The binder covers a mostly helical surface of a HigA family addiction module antidote protein from Dyella telluris, where a tryptophan and small nonpolar side chains lie among arginines and short loops.

Target sequence: MRLTLAPPPAPPPVLLHPRLQIDTATRLRSPGVVLRDDFMRPNSVSANELARRSGIPAWHIRCVLVGAPIHAEEAWRLADALNTSALYWLLLQARYDLDQVMRSNSRGVRGVE

Starting design, an 89-residue minibinder: MSFVEWVLEKYGGNKKVKVEIIEDPYKDANMVSVEKKEKDGKESRTLYAMEYKGKYAVFIEEGDEEEEEYLDNRDELLEEIEEFVKELE

Here is the predicted structure of the unmutated complex.
């Protein structure tokens, strides 16, 4: 009996985890938007305060807030400061990047809507 | 000309503000600060303006308070800077 050799735990790339779902009808939030709206604003944390807590320079936090990417160093420091995993931030960035690519390809960027 | 160069050219000689270009070592974003000192010992107000791949934002800081606004284009960014400078006079 070897059911585990049956191939497919069929990949729902649609991401069984609710936090990682991609909504092709609505744009995913960038990691900067998530950082702002889910962590900083609810706790009244400014960019300067987050910089102090995390060790990420304030200018870099503001760059992330305007849309610049989060890299592994920022993910690690944000995880420590905000009590998340570092992978949380990296997955948000990866999902957002993939969404941007999928939207570009799916909507026919050269095309007509 | 970049918005940073425009801000420096227009406001770099203004005696009521201090304009500084903020250098991004990763060269992802263009950033500038405009600082105005308040009279009567109040804390200064500083505007931070930045652009990344066509996305714009301003952050205005006074003491421990910070306001932010995300903008759709360069003209709105320049208008926010102009209002910030005029508001102080």
């Amino acid at each position: 009996m070897r059911l585990t050799l049956a191939p497919p735990p069929a990949p729902p790339p649609v991401l069984l985890h609710p936090r990682l779902q991609i909504d092709t009808a609505t744009r995913l939030r960038s990691p900067g938007v998530v950082l702002r709206d889910d962590f900083m604003r609810p706790n009244s944390v400014s960019a300067n305060e987050l910089a102090r807590r995390s060790g990420i320079p304030a200018w870099h936090i503001r760059c992330v807030l305007v849309g610049a990417p989060i890299h592994a160093e920022e993910a690690w420091r944000l995880a420590d400061a905000l009590n998340t995993s570092a992978l949380y931030w990296l997955l948000l960035q990866a999902r957002y990047d993939l969404d941007q690519v999928m939207r570009s390809n799916s909507r026919g960027v050269r095309g007509v809507e | 000309m970049s918005f940073v160069e425009w801000v420096l050219e227009k406001y770099g000689g203004n005696k009521k503000v201090k304009v500084e270009i903020i250098e991004d070592p990763y060269k992802d974003a263009n950033m500038v600060s405009v600082e105005k000192k308040e009279k009567d010992g109040k804390e200064s107000r500083t505007l931070y303006a930045m652009e990344y791949k066509g996305k714009y934002a301003v952050f205005i800081e006074e003491g421990d308070e910070e306001e932010e606004e995300y903008l759709d284009n360069r003209d709105e960014l320049l208008e926010e800077i102009e209002e910030f400078v005029k508001e102080l006079e």

Nothing here was measured: all structures and outcomes come from computational prediction. Edited residues always belong to the binder, and each trial is compared with the best design so far.

Trial 1 puts isoleucine in place of Phe59, which lies against target Arg62 and Leu65, and alanine in place of Glu66, which touches target Ser46, hydrogen-bonds to the Ala47 backbone and pairs with Arg62. Does this variant bind more strongly or more weakly?

Prediction: Much more weakly, with no reliable pose. Losing either the ring or the charge beside target Arg62 could be responsible.

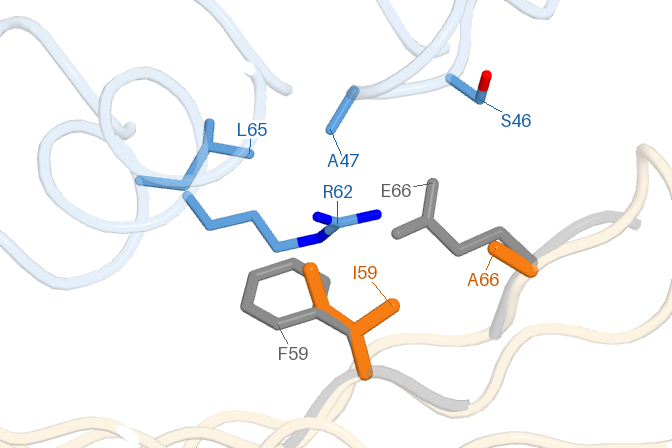
Isoleucine at 59 and alanine at 66, overlaid on the earlier pose near target Ser46, Ala47, Arg62 and Leu65, with old side chains gray, new ones orange and target residues blue. Dashes in these pictures mark polar contacts in a single prediction; the text counts only contacts that most of the models share.

Trial 2 puts phenylalanine in place of Tyr52, which covers the target's Gly67–Pro69 loop, and glutamate in place of Lys55, which hydrogen-bonds to target Tyr96. What happens to binding?

Prediction: It likely drops sharply. The placement becomes uncertain, so the lost hydroxyl and reversed charge cannot be judged separately.

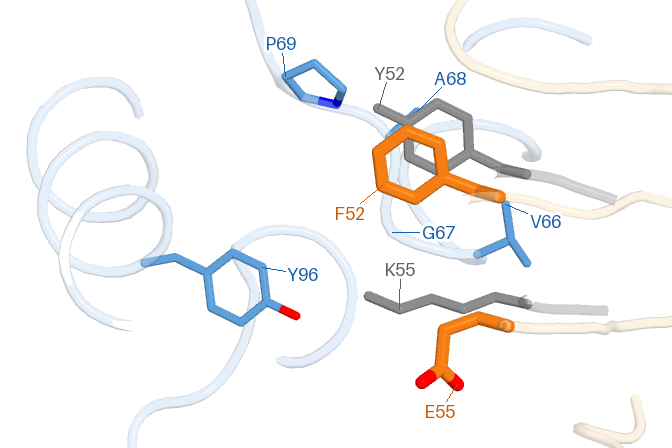
Phenylalanine at 52 and glutamate at 55, near target Gly67–Pro69 and Tyr96.

Trial 3 puts tryptophan in place of Met31, which touches target Trp59 and Cys63, and glutamate in place of Tyr70, which rests on target Arg36 and Leu65. Would this raise or lower binding?

Prediction: Lower it greatly, most likely. No dependable complex emerges; tryptophan may be too bulky, or glutamate a poor neighbour for the target's leucine.

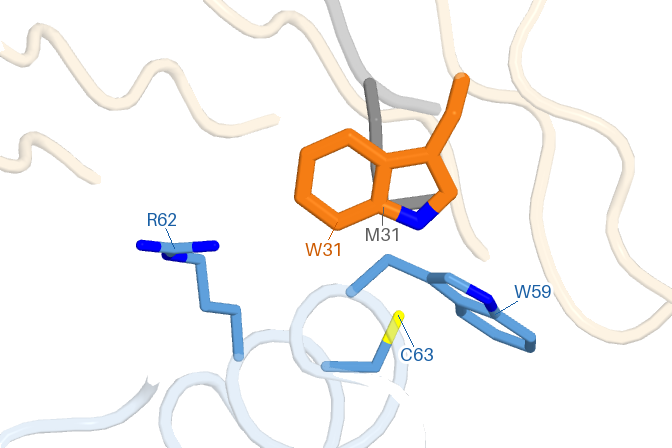
Tryptophan at 31, near target Trp59, Arg62 and Cys63.

Trial 4 puts serine in place of Tyr26, a loop residue against target Trp59 and His60, and leucine in place of Phe59, beside target Arg62 and Leu65. Stronger or weaker?

Prediction: Far weaker, with no settled position. Both edits remove aromatic faces that probably help seat the binder.

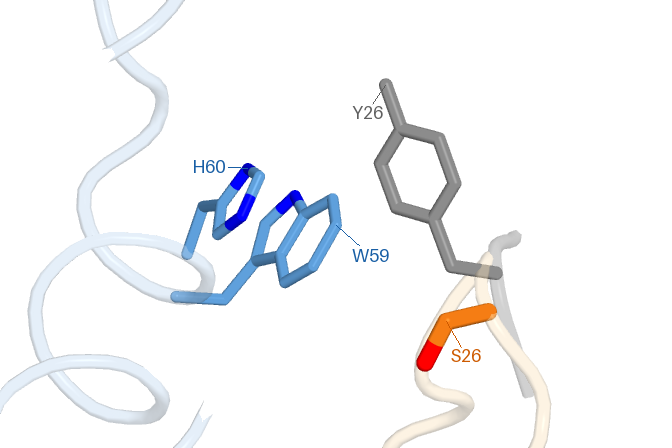
Serine at 26, near target Trp59 and His60.

Trial 5 puts glutamine in place of Asp24 and lysine in place of Met31. Both originals touch target Trp59, and Met31 also reaches Cys63. How does binding respond?

Prediction: It likely falls steeply. The pose is unreliable, perhaps because lysine brings charge to a nonpolar patch.

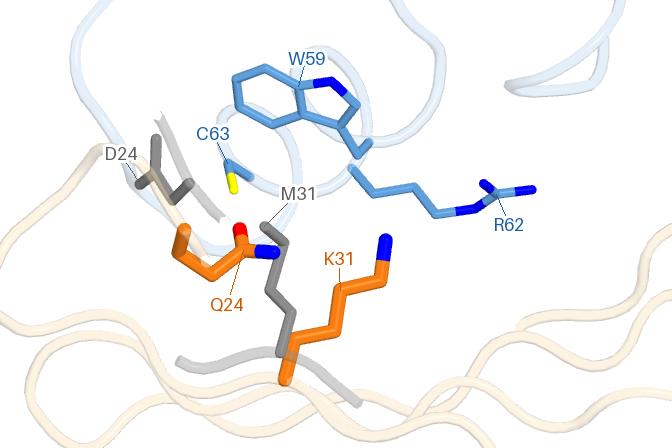
Glutamine at 24 and lysine at 31, near target Trp59, Arg62 and Cys63.

Trial 6 puts serine in place of Phe59, on target Arg62 and Leu65, and asparagine in place of Glu61, which hydrogen-bonds to target Asn48. Should binding rise or fall?

Prediction: Fall a long way, most likely. No convincing pose remains, and serine would leave much of the ring's space empty.

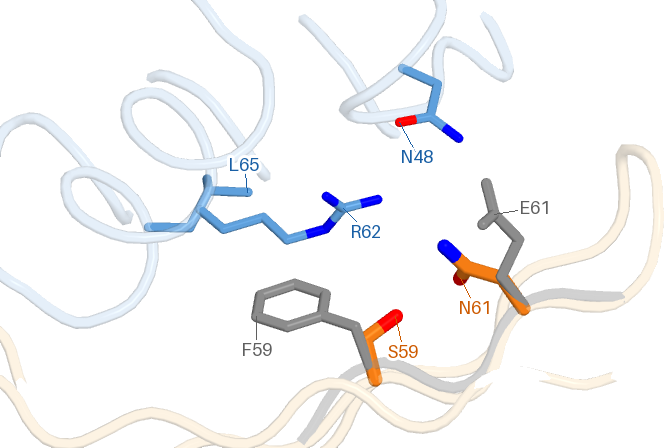
Serine at 59 and asparagine at 61, overlaid on the earlier pose near target Asn48, Arg62 and Leu65.

Trial 7 puts tryptophan in place of Tyr26 (on target Trp59 and His60) and aspartate in place of both Phe59 (on target Arg62 and Leu65) and Glu61 (bonded to target Asn48). Is this binder stronger or weaker?

Prediction: Weaker, and its placement is doubtful. An acid near the target's arginine may be no substitute for nonpolar packing.

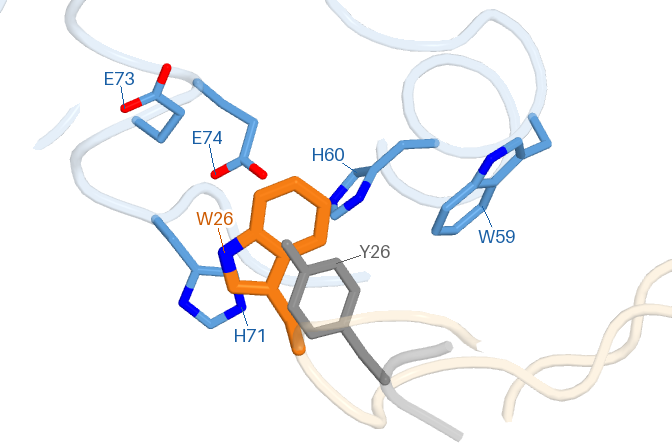
Tryptophan at 26, near target Trp59, His60 and His71.

Trial 8 puts valine in place of both Asp24, on target Trp59, and Tyr70, on target Arg36 and Leu65. What becomes of binding?

Prediction: It likely goes down. Val24 adds target Cys63, which binder Met31 releases, and binder Tyr26 gains target Cys63, Ala68 and a hydrogen bond to His60. But Val70 only grazes target Arg36 and misses Leu65, a loss that may outweigh those gains.

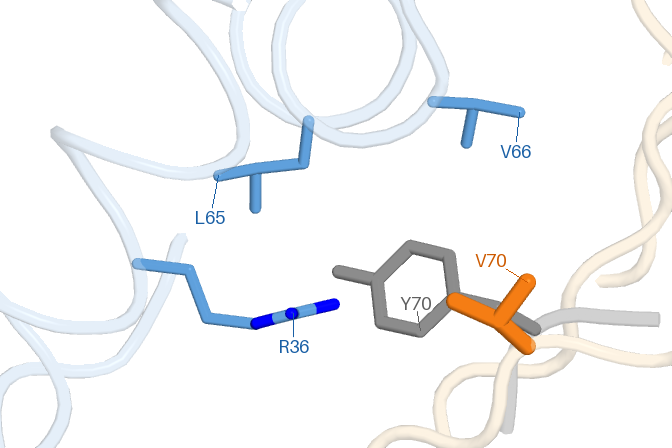
Valine at 70, near target Arg36, Leu65 and Val66.

Trial 9 puts tyrosine in place of both Phe59 and Glu66, which meet target Arg62 through packing and a salt bridge respectively. Would binding be raised or lowered?

Prediction: Lowered greatly, most likely, with no trustworthy pose. The salt bridge cannot survive, and the added bulk may fit poorly.

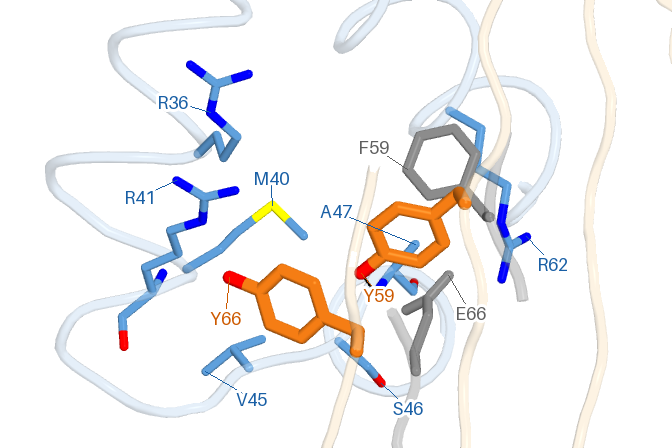
Tyrosines at 59 and 66, near target Arg41, Ser46, Ala47 and Arg62.

Trial 10 puts lysine in place of Tyr52, over target Gly67–Pro69, and phenylalanine in place of Tyr56, which just brushes target Val66. Is the result a stronger or weaker binder?

Prediction: Much weaker, and not placed with any certainty. A flexible, charged lysine probably covers that loop less well than a ring.

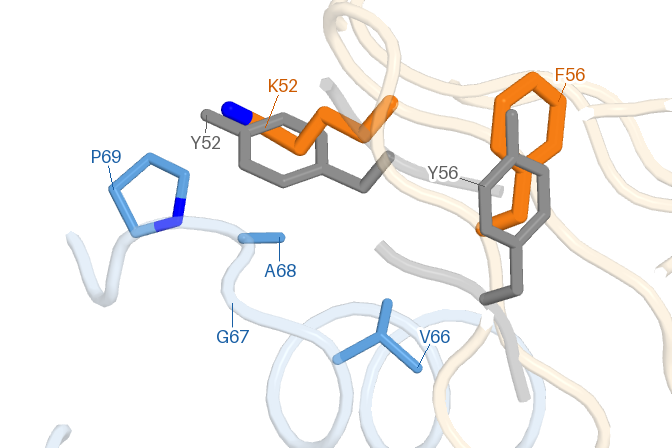
Lysine at 52 and phenylalanine at 56, near target Val66–Pro69.

Trial 11 puts isoleucine in place of Tyr56, at the fringe of target Val66, and tryptophan in place of Phe59, on target Arg62 and Leu65. What happens to binding?

Prediction: It likely declines. Ile56 stays marginal, and the new tryptophan keeps target Arg62 but loses Leu65. Binder Met50 gains target Cys63, but binder Tyr48 leaves Arg62 and binder Glu68 loses its salt bridge to Arg41. The larger ring may disturb its neighbours.

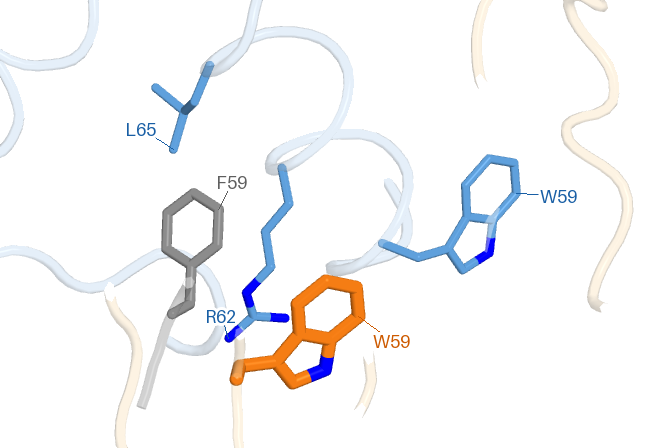
Tryptophan at 59, near target Trp59, Arg62 and Leu65.

Trial 12 puts lysine in place of Glu23, which has no lasting target contact, and valine in place of Met50, which touches target Arg62 and Val66. Would this raise or lower binding?

Prediction: Raise it, most likely, and both edits carry forward. Lys23 skims target Trp59, while Val50 trades Arg62 for Cys63 and keeps Val66. A compact, branched side chain may suit this nonpolar spot, though either edit could supply the gain.

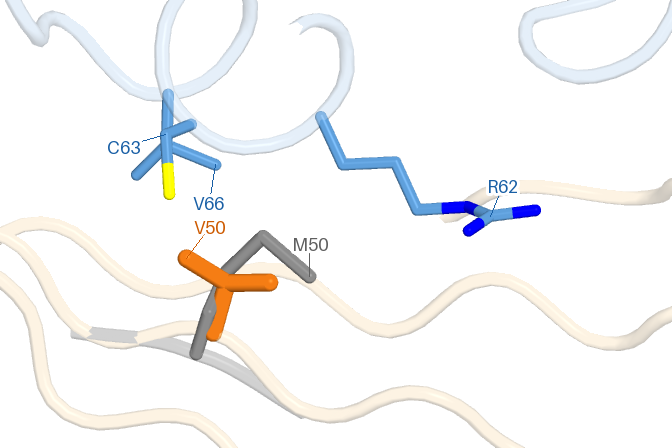
Valine at 50, near target Arg62, Cys63 and Val66.

Trial 13 puts isoleucine in place of Ala29 (grazing target Cys63), tryptophan in place of Tyr48 (on target Arg62) and tyrosine in place of Phe59 (now on target Arg62, Leu65 and Val66). Stronger or weaker?

Prediction: Far weaker. Ile29 meets target Cys63 as binder Met31 leaves it, Trp48 keeps target Arg62, and Tyr59 bonds to that arginine's backbone but loses Val66. Binder Tyr52 picks up Val66, and binder Glu61 pairs with Arg62. These contacts do not explain so large a drop.

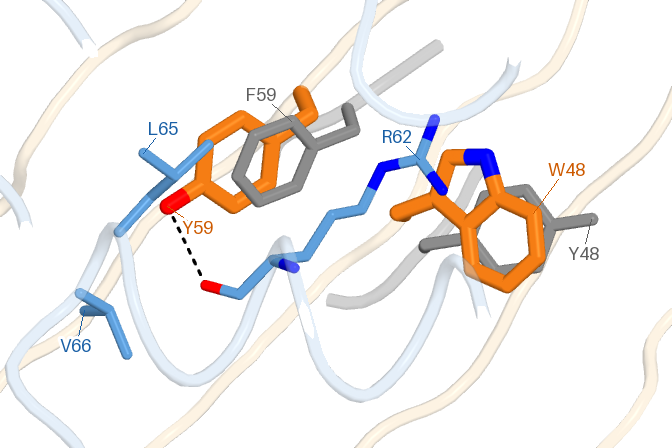
Tryptophan at 48 and tyrosine at 59, near target Arg62, Leu65 and Val66.

Trial 14 puts proline in place of Asp24, now only brushing target Trp59, and aspartate in place of Pro25, which rests on that tryptophan. How does binding change?

Prediction: It likely goes up, and both edits are kept. Pro24 lies against target Trp59 and Cys63, while Asp25 hardly reaches Trp59. As in trial 8, binder Met31 releases target Cys63, and binder Tyr26 gains Cys63, Ala68 and a hydrogen bond to His60. Moving the proline may shape the loop to fit this patch.

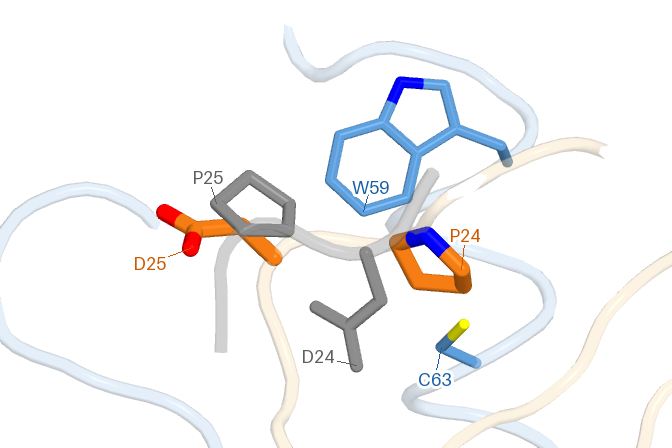
Proline at 24 and aspartate at 25, near target Trp59 and Cys63.

Trial 15 puts tyrosine in place of Phe59, on target Arg62, Leu65 and Val66, and glutamine in place of Glu68, which pairs with target Arg41. Should binding rise or fall?

Prediction: Fall, most likely. Tyr59 again bonds to the target's Arg62 backbone and loses Val66, which binder Ala57 takes up. Gln68 swaps the salt bridge for contact with target Arg36. The new hydroxyl may shift the ring unfavorably, though its effect is not isolated.

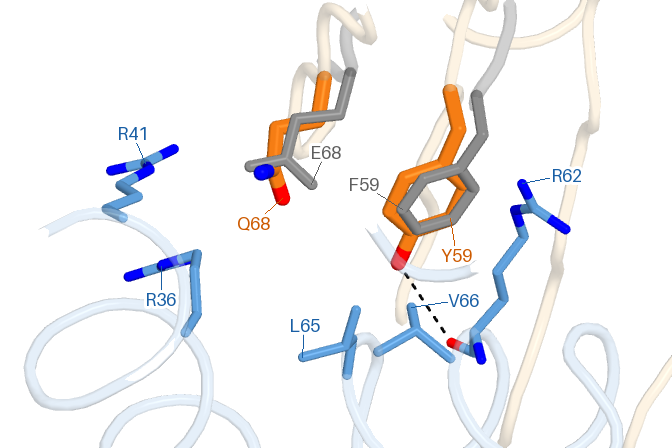
Tyrosine at 59 and glutamine at 68, near target Arg36, Arg41, Arg62 and Val66.

Trial 16 puts glycine in place of Pro24 (on target Trp59 and Cys63), lysine in place of Ala57 (grazing target Val66) and histidine in place of Phe59 (on target Arg62, Leu65 and Val66). Is this binder stronger or weaker?

Prediction: Much weaker. Lys57 reaches target Val66, but Gly24 only skims Trp59 and His59 only skims Arg62. Binder Glu66 loses its bonds to target Ala47 and Arg62. Thinner nonpolar packing probably loosens the interface.

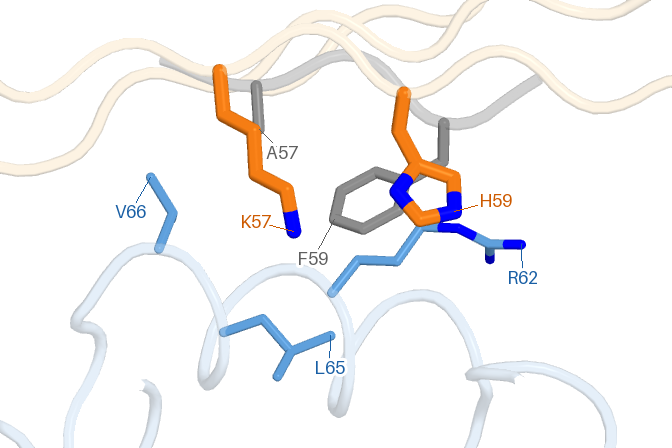
Lysine at 57 and histidine at 59, near target Arg62, Leu65 and Val66.

Trial 17 puts phenylalanine in place of Lys55, bonded to target Tyr96, and tryptophan in place of Glu68, paired with target Arg41. What happens to binding?

Prediction: It likely drops sharply. Phe55 scarcely meets target Val66 and Tyr96, Trp68 spreads over target Arg36, Met40 and Arg41, and binder Tyr70 bonds to the target's Leu65 backbone. Bulky rings may suit these edges poorly, but the contacts leave the cause unclear.

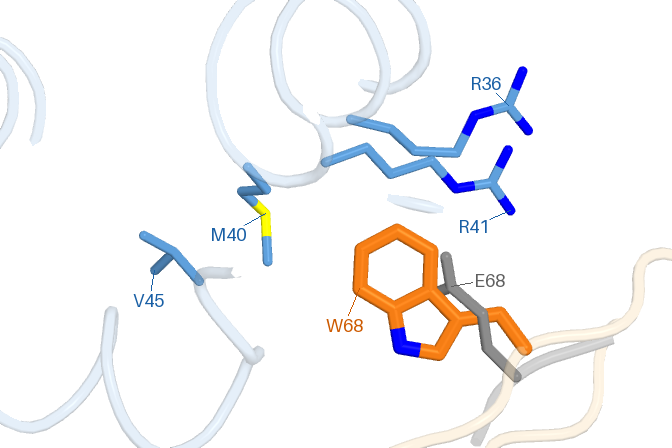
Tryptophan at 68, near target Arg36, Met40, Arg41 and Val45.

Trial 18 puts glutamine in place of Tyr52 (on target Gly67–Pro69), glutamate in place of Phe59 (on target Arg62, Leu65 and Val66) and tryptophan in place of Tyr70 (on target Arg36 and Leu65). Would this raise or lower binding?

Prediction: Lower it greatly, most likely. The pose is unresolved, plausibly because polar side chains replace rings over nonpolar surface.

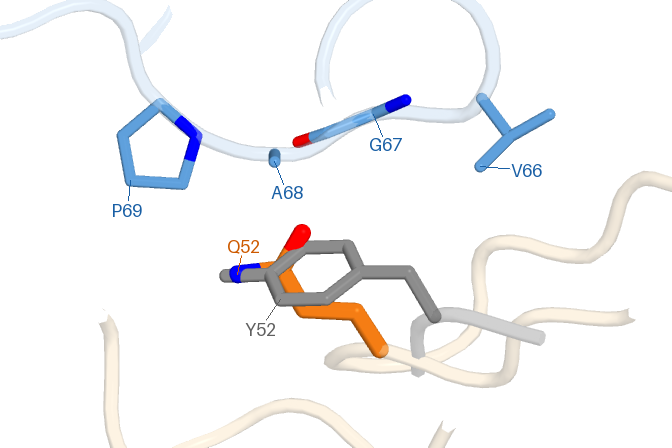
Glutamine at 52, near target Val66–Pro69.

Trial 19 puts serine in place of Glu61 (bonded to target Asn48), alanine in place of Glu68 (paired with target Arg41) and phenylalanine in place of Leu77, a helix residue without steady target contact. Stronger or weaker?

Prediction: Stronger, and all three edits stay. Ser61 only brushes target Asn48 and Arg62, and neither Ala68 nor Phe77 keeps a target contact. Binder Lys55 loses its bond to target Tyr96, while binder Asp64 forms a salt bridge with target Arg52. That pairing may help, but no single edit can be credited.

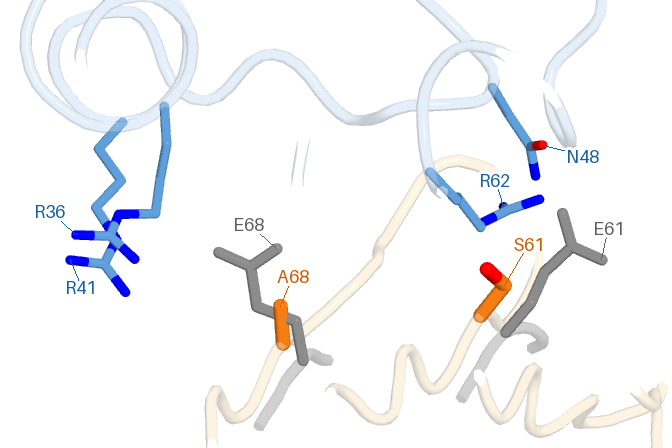
Serine at 61 and alanine at 68, near target Arg36, Arg41, Asn48 and Arg62.

The best design overall combines trials 12, 14 and 19. Its modelled interface is confident, and it is predicted to bind far better than the start.

Final sequence: MSFVEWVLEKYGGNKKVKVEIIKPDYKDANMVSVEKKEKDGKESRTLYAVEYKGKYAVFISEGDEEEAEYLDNRDEFLEEIEEFVKELE

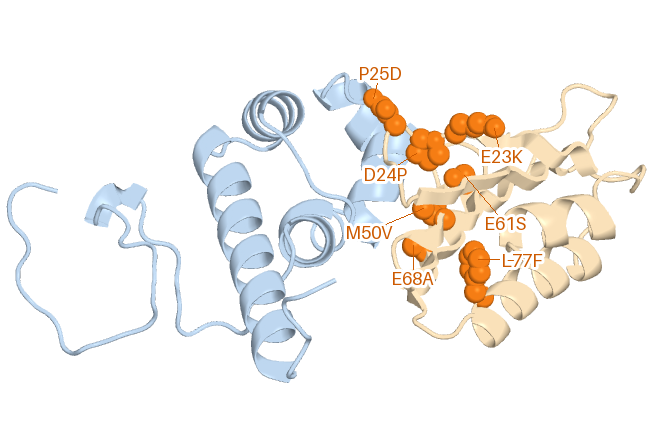
The final complex, with the target pale blue, the binder pale orange and side chains that differ from the start as orange spheres.

The predictions favor close nonpolar cover of target Trp59, Cys63 and Val66. Binder Ile22, Pro24, Tyr26 and Met31 gather around the tryptophan, and compact Val50 meets the cysteine and valine. Aromatic rings carry much of the rest: binder Tyr26 and Tyr52 on the target's Ala68–Pro69 loop, Tyr48 and Phe59 along target Arg62, and Tyr70 on target Arg36 and Leu65. Acids at binder positions 64 and 66 suit target Arg52 and Arg62, whereas the bonds to target Arg41, Asn48 and Tyr96 appear dispensable.

Every variant that replaces binder Met31, Tyr52, Phe59, Glu66 or Tyr70 is predicted to bind more weakly, though always with other edits present. The predictions therefore favor keeping these residues, especially the phenylalanine, and avoiding charge on the nonpolar patches or bulk added merely to gain contacts.